# Fitting a nanobody to the strands of a UPF0033 domain protein

An exposed β-sheet poses a mixed chemical problem: greasy and charged side chains lie close together, and a binder has to cover the former without stranding the latter away from water. The site here is such a surface, on a bacterial UPF0033 domain-containing protein.

Target sequence: MSDIKTVDARGLSCPEPALRAKRAMRDLGSGRIEVIIDNGTARDNVERVARLGGWSVDARELEGEEVWLLLEKS

Starting nanobody (VHH) sequence: EVQLVESGGGLVQPGGSLRLSCAASGFTFDYFPMSWVRQAPGKGLEWVATIFLYGLITDYVDSVKGRFTISRDNAKKSLYLQMNSLRAEDTAVYYCAKEKLGGTRPSFDYRGQGTLVTVSS

The predicted pose of the binder on its target:
């Protein structure tokens, strides 16, 4: 029903958050992926790999140091 | 047309519990973060909680953490707020709000008519 995929990468060290996001983008091809991370390095890396893959990225800062990212590709 | 209909408000004593519901229609519900916001008498709108697309990720204002639980059922296009250990300062009209995607800050493009919660002895 839903074309949304969630990647929970909190507590993971580089490069695992970016690798999981990249795998999700490869598997889905296009659509929407939400990613939750808890550090700035993971945020930077996920954003970079997403944009290189042609996905747009929106970010929202949450309580603490958590960040929700929405990756989209039509 | 986007419609959000809140229900479940009422009068409750301090320490009591209520469960609010919001029925959503007119948009693809599971594509958007959903929020509860509230307005106490004589005050502006206050964000209470947000739940993200699949229900795994949530965020709360500090004053309700550990007492309120936001949830959603995407199959039923419904949003919920379980409110426990209610206090007088929780008295407000509670609104279900649809977030507008994009940007780095939450913004809301639709909300319902609200449901009143009164916490009084």
């Amino acid at each position: 029903m839903s074309d949304i995929k969630t990647v929970d990468a909190r507590g993971l060290s580089c490069p695992e958050p970016a690798l999981r996001a990249k795998r999700a983008m490869r598997d889905l091809g296009s659509g929407r992926i939400e990613v939750i991370i808890d550090n700035g390095t993971a945020r930077d890396n996920v954003e970079r790999v997403a944009r290189l893959g042609g996905w747009s990225v929106d970010a929202r800062e949450l309580e603490g140091e958590e960040v929700w990212l929405l990756l989209e590709k039509s | 047309e986007v419609q959000l209909v809140e229900s479940g408000g009422g009068l409750v004593q301090p320490g009591g519990s209520l469960r609010l519901s919001c029925a959503a229609s007119g948009f693809t519900f599971d594509y958007f973060p959903m929020s509860w916001v509230r307005q106490a008498p004589g005050k502006g709108l206050e964000w209470v909680a947000t739940i993200f697309l699949y229900g795994l990720i949530t965020d709360y204002v500090d004053s309700v953490k550990g007492r309120f639980t936001i949830s959603r059922d995407n199959a039923k296009k419904s949003l919920y707020l379980q409110m426990n250990s209610l206090r007088a300062e929780d008295t407000a009209v509670y609104y279900c709000a649809k977030e507008k995607l994009g940007g780095t800050r939450p913004s809301f493009d639709y909300r319902g008519q609200g449901t009143l919660v009164t916490v009084s002895s």

All structures and binding effects here are computed rather than measured, and they may be mistaken. Residues are numbered sequentially along each chain, not by an antibody scheme.

At the start, the binder's CDR1 loop meets target Arg32 and Trp68, while CDR3 reaches target Arg60. CDR2 spreads across the strands, touching target residues that include Ile4, Glu34, Leu62 and Trp68. Each variant is made from, and compared with, the incumbent, meaning the best design so far.

## CDR1 and the target's N-terminal stretch

What does D30R, a charge reversal in CDR1, do? It is predicted to stabilize the complex, and the variant becomes the incumbent. Binder Asp30 only grazes target Ser2 and Ile4, whereas Arg30 forms a salt bridge with target Asp3 and rests against Ile4. Binder Tyr31 also gains contact with Ile4. The longer, positive side chain plausibly suits this acidic neighbor better.

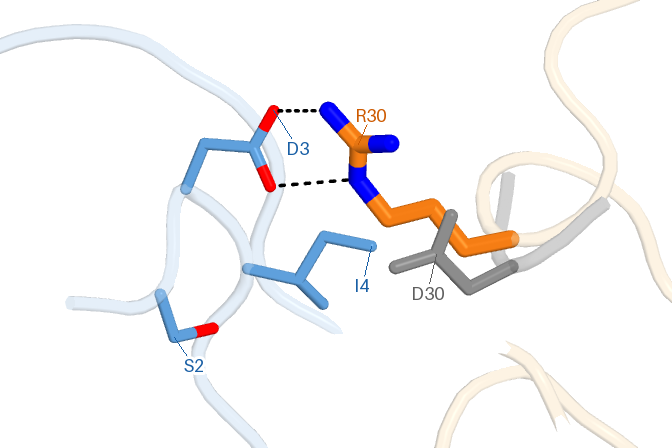
D30R beside target Ser2, Asp3 and Ile4, with the old side chain gray, the new one orange and target residues blue. Throughout, dashed lines are the polar contacts of just the one model drawn; the text follows the consensus of the predictions, so the two can differ.

How does Y31F, which removes a hydroxyl from the next residue, fare? Computed binding goes down, so the incumbent stays. Both rings lie against target Asp3, Ile4 and Arg32, but only tyrosine can hydrogen-bond to Asp3. Losing that bond is a likely cause, though binder Tyr54 also loses touch with target Ile4.

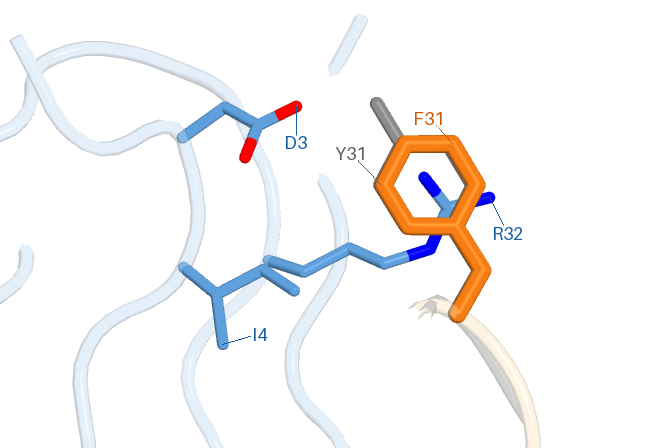
Y31F with target Asp3, Ile4 and Arg32.

## CDR2 over the middle of the sheet

What follows when L53F puts an aromatic ring into CDR2? The calculation disfavors it, and leucine is retained. Binder Leu53 nestles among target Ile4, Glu34 and Trp68, with a backbone hydrogen bond to Glu34. The variant cannot be placed reliably, so its contacts are unknown. A larger, rigid ring may simply not fit this space.

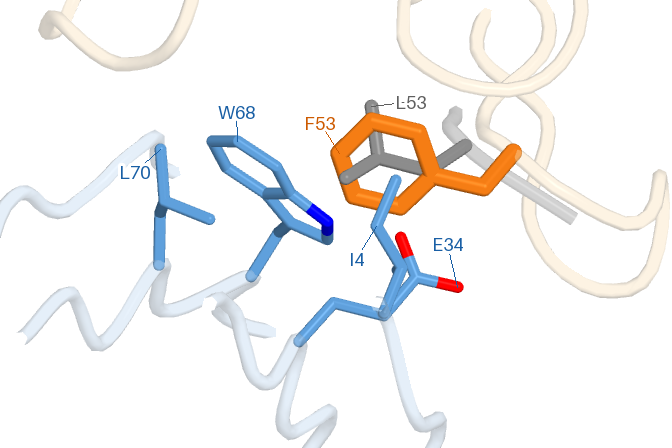
L53F among target Ile4, Glu34, Trp68 and Leu70.

## CDR3 along the strand bearing target Arg60

Does P106S in CDR3 change anything? Computed binding is about level, and the incumbent keeps proline. Binder Pro106 leans on target Arg60, while serine finds no lasting partner, and a backbone hydrogen bond between binder Thr104 and target Glu61 disappears. The contacts do not explain why these losses cost so little.

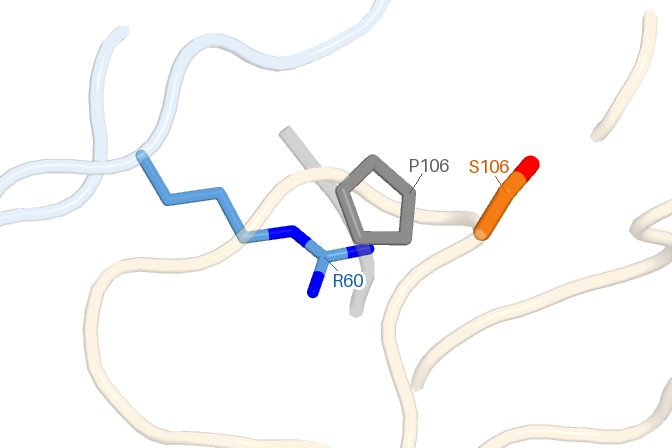
P106S next to target Arg60.

What comes of G103T in the same loop? This substitution is favored by the calculation and is carried forward. Threonine, like glycine, only brushes target Ala59 and Arg60, but the neighboring binder Thr104 now settles against target Glu61. The benefit may be indirect: replacing flexible glycine could restrict the loop to shapes that suit the strand.

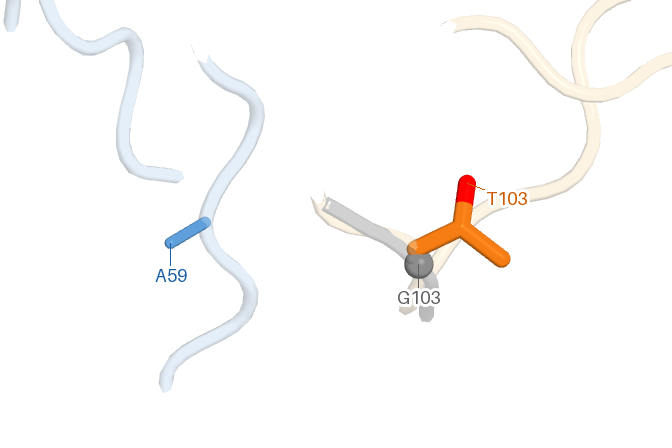
G103T near target Ala59.

## CDR1 and CDR3 at target Arg32, Trp68 and Leu70

How does Y31E, which trades a ring for an acid, compare? Computed binding goes up, giving a new incumbent. Binder Glu31 gives up tyrosine's contacts with target Asp3 and Ile4, but stays against target Arg32 and forms a salt bridge with it.

Nearby contacts shift too. Binder Arg30 loses its bridge to Asp3, and both it and binder Leu53 leave Ile4, while binder Tyr54 and Ile57 gain contact with target Glu34 and Thr6, respectively. The new charge pair probably helps outweigh the losses.

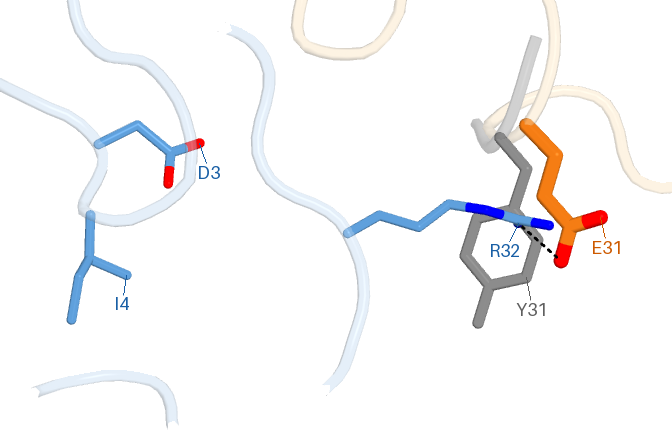
Y31E with target Asp3, Ile4 and Arg32.

What is the effect of L101H in CDR3? It is predicted to destabilize the complex severely and is dropped. Binder Leu101 covers target Trp68 and Leu70, whereas histidine holds no steady contact. Hydrogen bonds from binder Thr50 to target Arg60 and from binder Thr104 to target Glu61 also vanish. A polar ring seems a poor replacement on this hydrophobic patch.

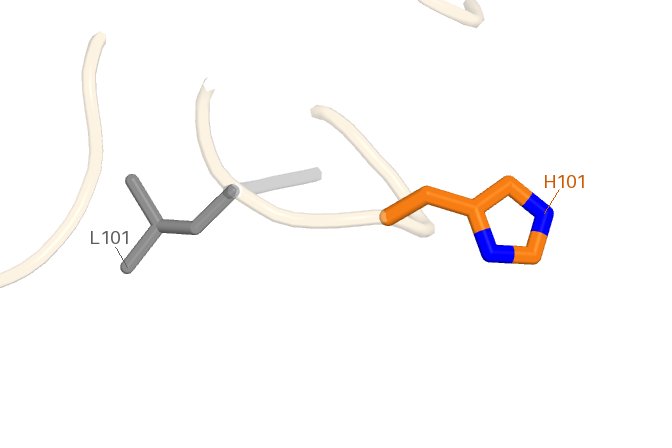
L101H, with the old binder laid onto the new pose and no target residue close enough to draw.

Does shortening the CDR1 acid with E31D matter? The calculation is essentially indifferent, so Glu31 remains. Aspartate keeps both the packing and the salt bridge with target Arg32, and adds a backbone hydrogen bond to it. Between these two acids, the shared charge appears to count for more than reach.

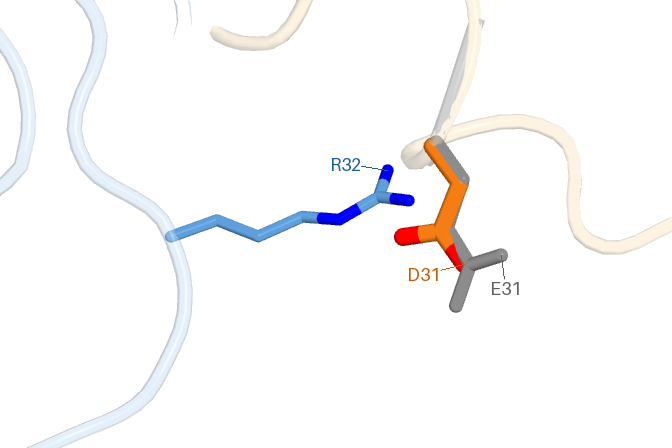
E31D facing target Arg32.

## CDR2 across the sheet face

What happens with F52R, which swaps a CDR2 ring for a positive side chain? Computed binding falls steeply, and the incumbent stands. Binder Phe52 sits against target Arg60, Leu62 and Trp68, but no dependable arrangement emerges for the variant. Arginine would presumably sacrifice the ring's snug fit while bringing a like charge close to Arg60.

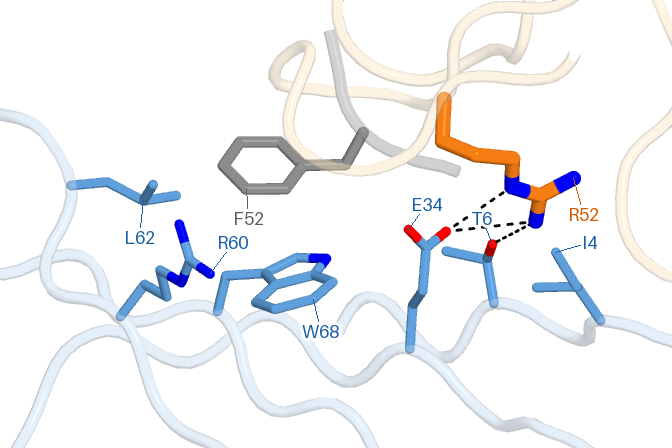
F52R with target residues including Arg60, Leu62 and Trp68.

And how does arginine do two positions along, in Y54R? It is predicted to stabilize the complex and joins the incumbent. Binder Tyr54 touches target Lys5 and Glu34; Arg54 lies along target Ile4 and Lys5 and makes a backbone hydrogen bond to Glu34. Binder Leu53 also regains its packing with Ile4 and Glu34. No salt bridge appears, so the gain may reflect better local seating and a general attraction to Glu34.

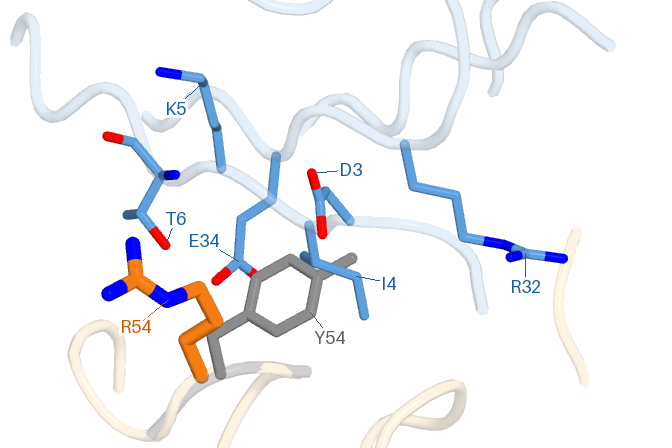
Y54R with target residues including Ile4, Lys5 and Glu34.

What if R54D reverses that charge? The calculation strongly disfavors the variant, so Arg54 stays. Aspartate keeps the backbone bond to target Glu34 and hydrogen-bonds to target Thr6, but abandons target Ile4 and Lys5 and puts its negative charge near Glu34. Binder Ile57 loses contact with Glu34 as well. Repulsion and lost packing probably outweigh the gains, which include a salt bridge between binder Asp59 and target Arg60.

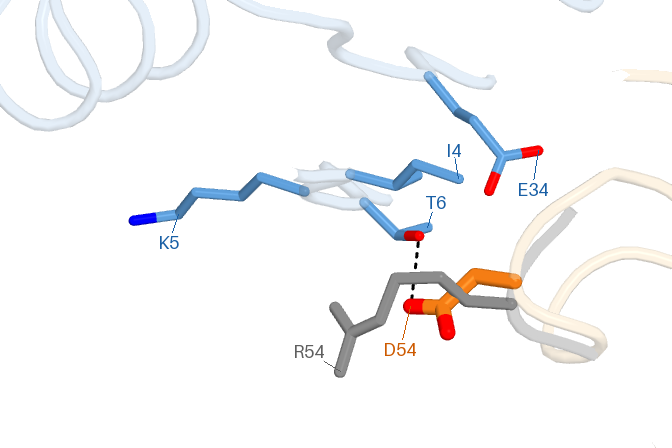
R54D beside target Ile4, Lys5, Thr6 and Glu34.

## CDR1 and CDR3 near target Trp68 and Arg60

How does P33L in CDR1 turn out? Computed binding drops sharply, and proline is kept. Either residue touches target Trp68, but with leucine, binder Thr50, Leu101 and Thr104 lose their packing against target Arg60, Trp68 and Glu61, respectively. Extra bulk, or the loss of proline's backbone constraint, may unseat the neighboring loops.

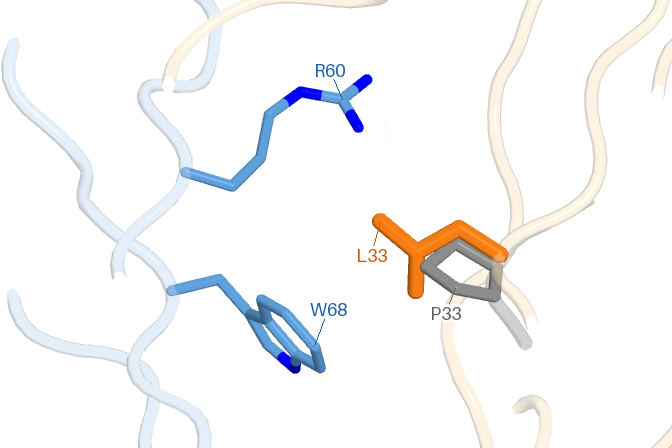
P33L with target Arg60 and Trp68.

What does the much larger side chain of T103W bring to CDR3? Predicted stability hardly moves, and the incumbent retains threonine. Both residues merely skim target Ala59 and Arg60. Elsewhere, binder Asp59 gains a salt bridge to Arg60, while binder Leu53 loses packing with target Glu34. This tolerance fits the idea that replacing glycine matters more here than side-chain size.

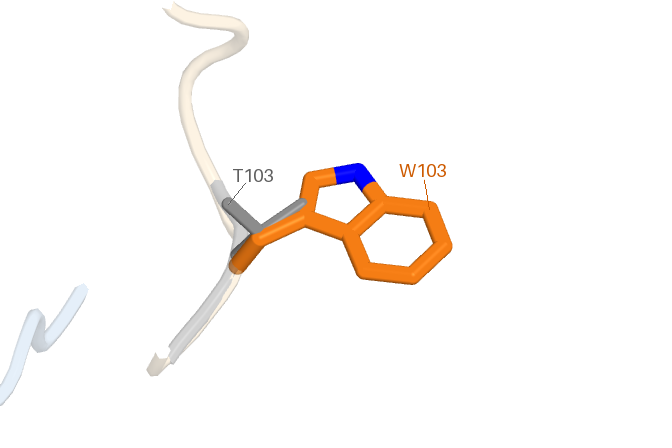
T103W, with no target residue near enough to be drawn.

## CDR2 from target Thr6 to Trp68

Where does L53K, which adds a charge to CDR2, leave the design? It is predicted to destabilize the complex greatly, and Leu53 stays. Lysine might seem a natural partner for target Glu34, but leucine also contacts the hydrophobic target residues Ile4 and Trp68. The variant's placement is too uncertain to read. Together with the phenylalanine result, this suggests a preference for a moderately sized aliphatic group.

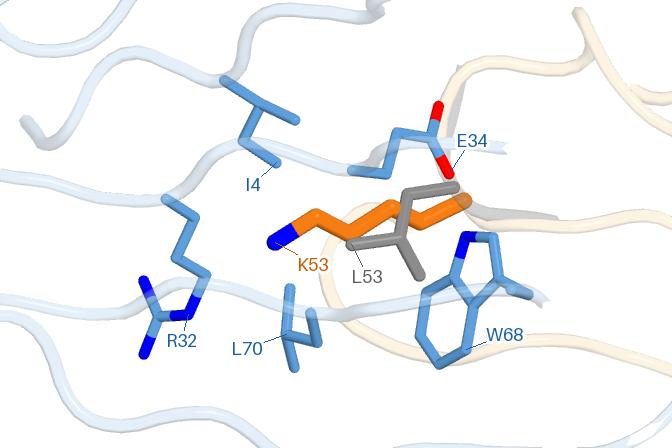
L53K laid onto the earlier design's pose, with target Ile4, Arg32, Glu34, Trp68 and Leu70.

How is the polar substitution L56Q received? Computed binding is practically unchanged, and leucine remains in the incumbent. Glutamine preserves leucine's contact with target Thr6 and adds a hydrogen bond to it. That bond may only repay the cost of taking the polar groups out of water.

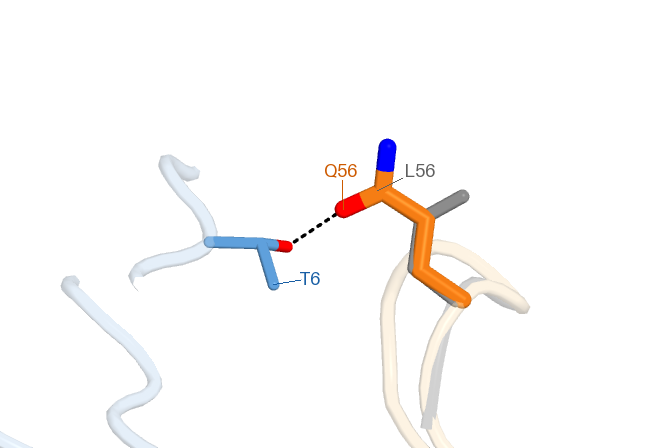
L56Q next to target Thr6.

What does adding a hydroxyl through F52Y do? The variant is heavily disfavored by the calculation and is set aside. The ring still meets target Arg60, Leu62 and Trp68, but binder Thr50 loses both its hydrogen bond and its packing with Arg60, which instead gains hydrogen bonds to the backbone of binder Lys100 and Thr103. The hydroxyl may push Arg60 into a less suitable arrangement.

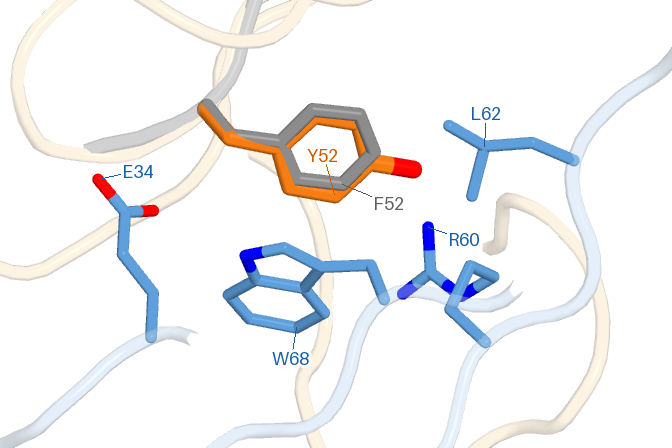
F52Y among target Glu34, Arg60, Leu62 and Trp68.

## The whole interface

The best design overall carries D30R+Y31E+Y54R+G103T. Its computed binding is far better than that of the start, and its interface is predicted with confidence.

Final sequence: EVQLVESGGGLVQPGGSLRLSCAASGFTFREFPMSWVRQAPGKGLEWVATIFLRGLITDYVDSVKGRFTISRDNAKKSLYLQMNSLRAEDTAVYYCAKEKLGTTRPSFDYRGQGTLVTVSS

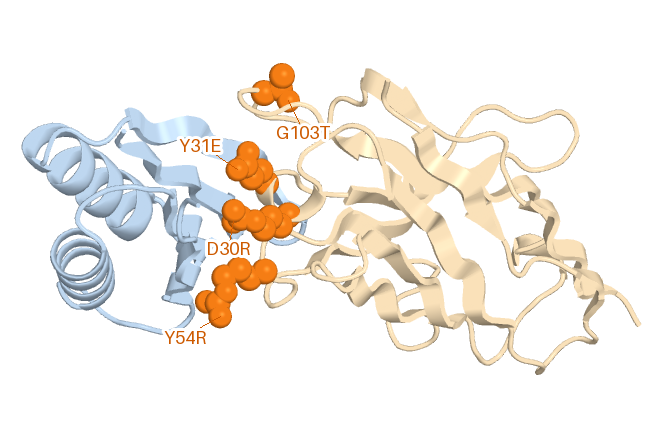
The whole final complex, with the target pale blue, the binder pale orange and side chains that differ from the start as orange spheres.

The predictions favor a closely fitted nonpolar center around target Trp68, made of binder Pro33, Phe52, Leu53 and Leu101. Every replacement tried at these positions is disfavored, so added bulk, charge or polarity is best avoided, even a single hydroxyl at 52.

Around that center, they favor charges matched to the local surface: either acid at binder position 31 for target Arg32, and arginine rather than an acid at 54, near target Glu34. Arginine is also preferred to aspartate at binder position 30, although in the final model it contacts target Ile4 without its earlier salt bridge.

Binder position 103 does better with threonine than glycine and accepts tryptophan, while 56 and 106 tolerate the polar replacements tried. In these predictions, an extra hydrogen bond is no assurance of a gain; the target rewards complementary charge at the rim with the central packing left intact.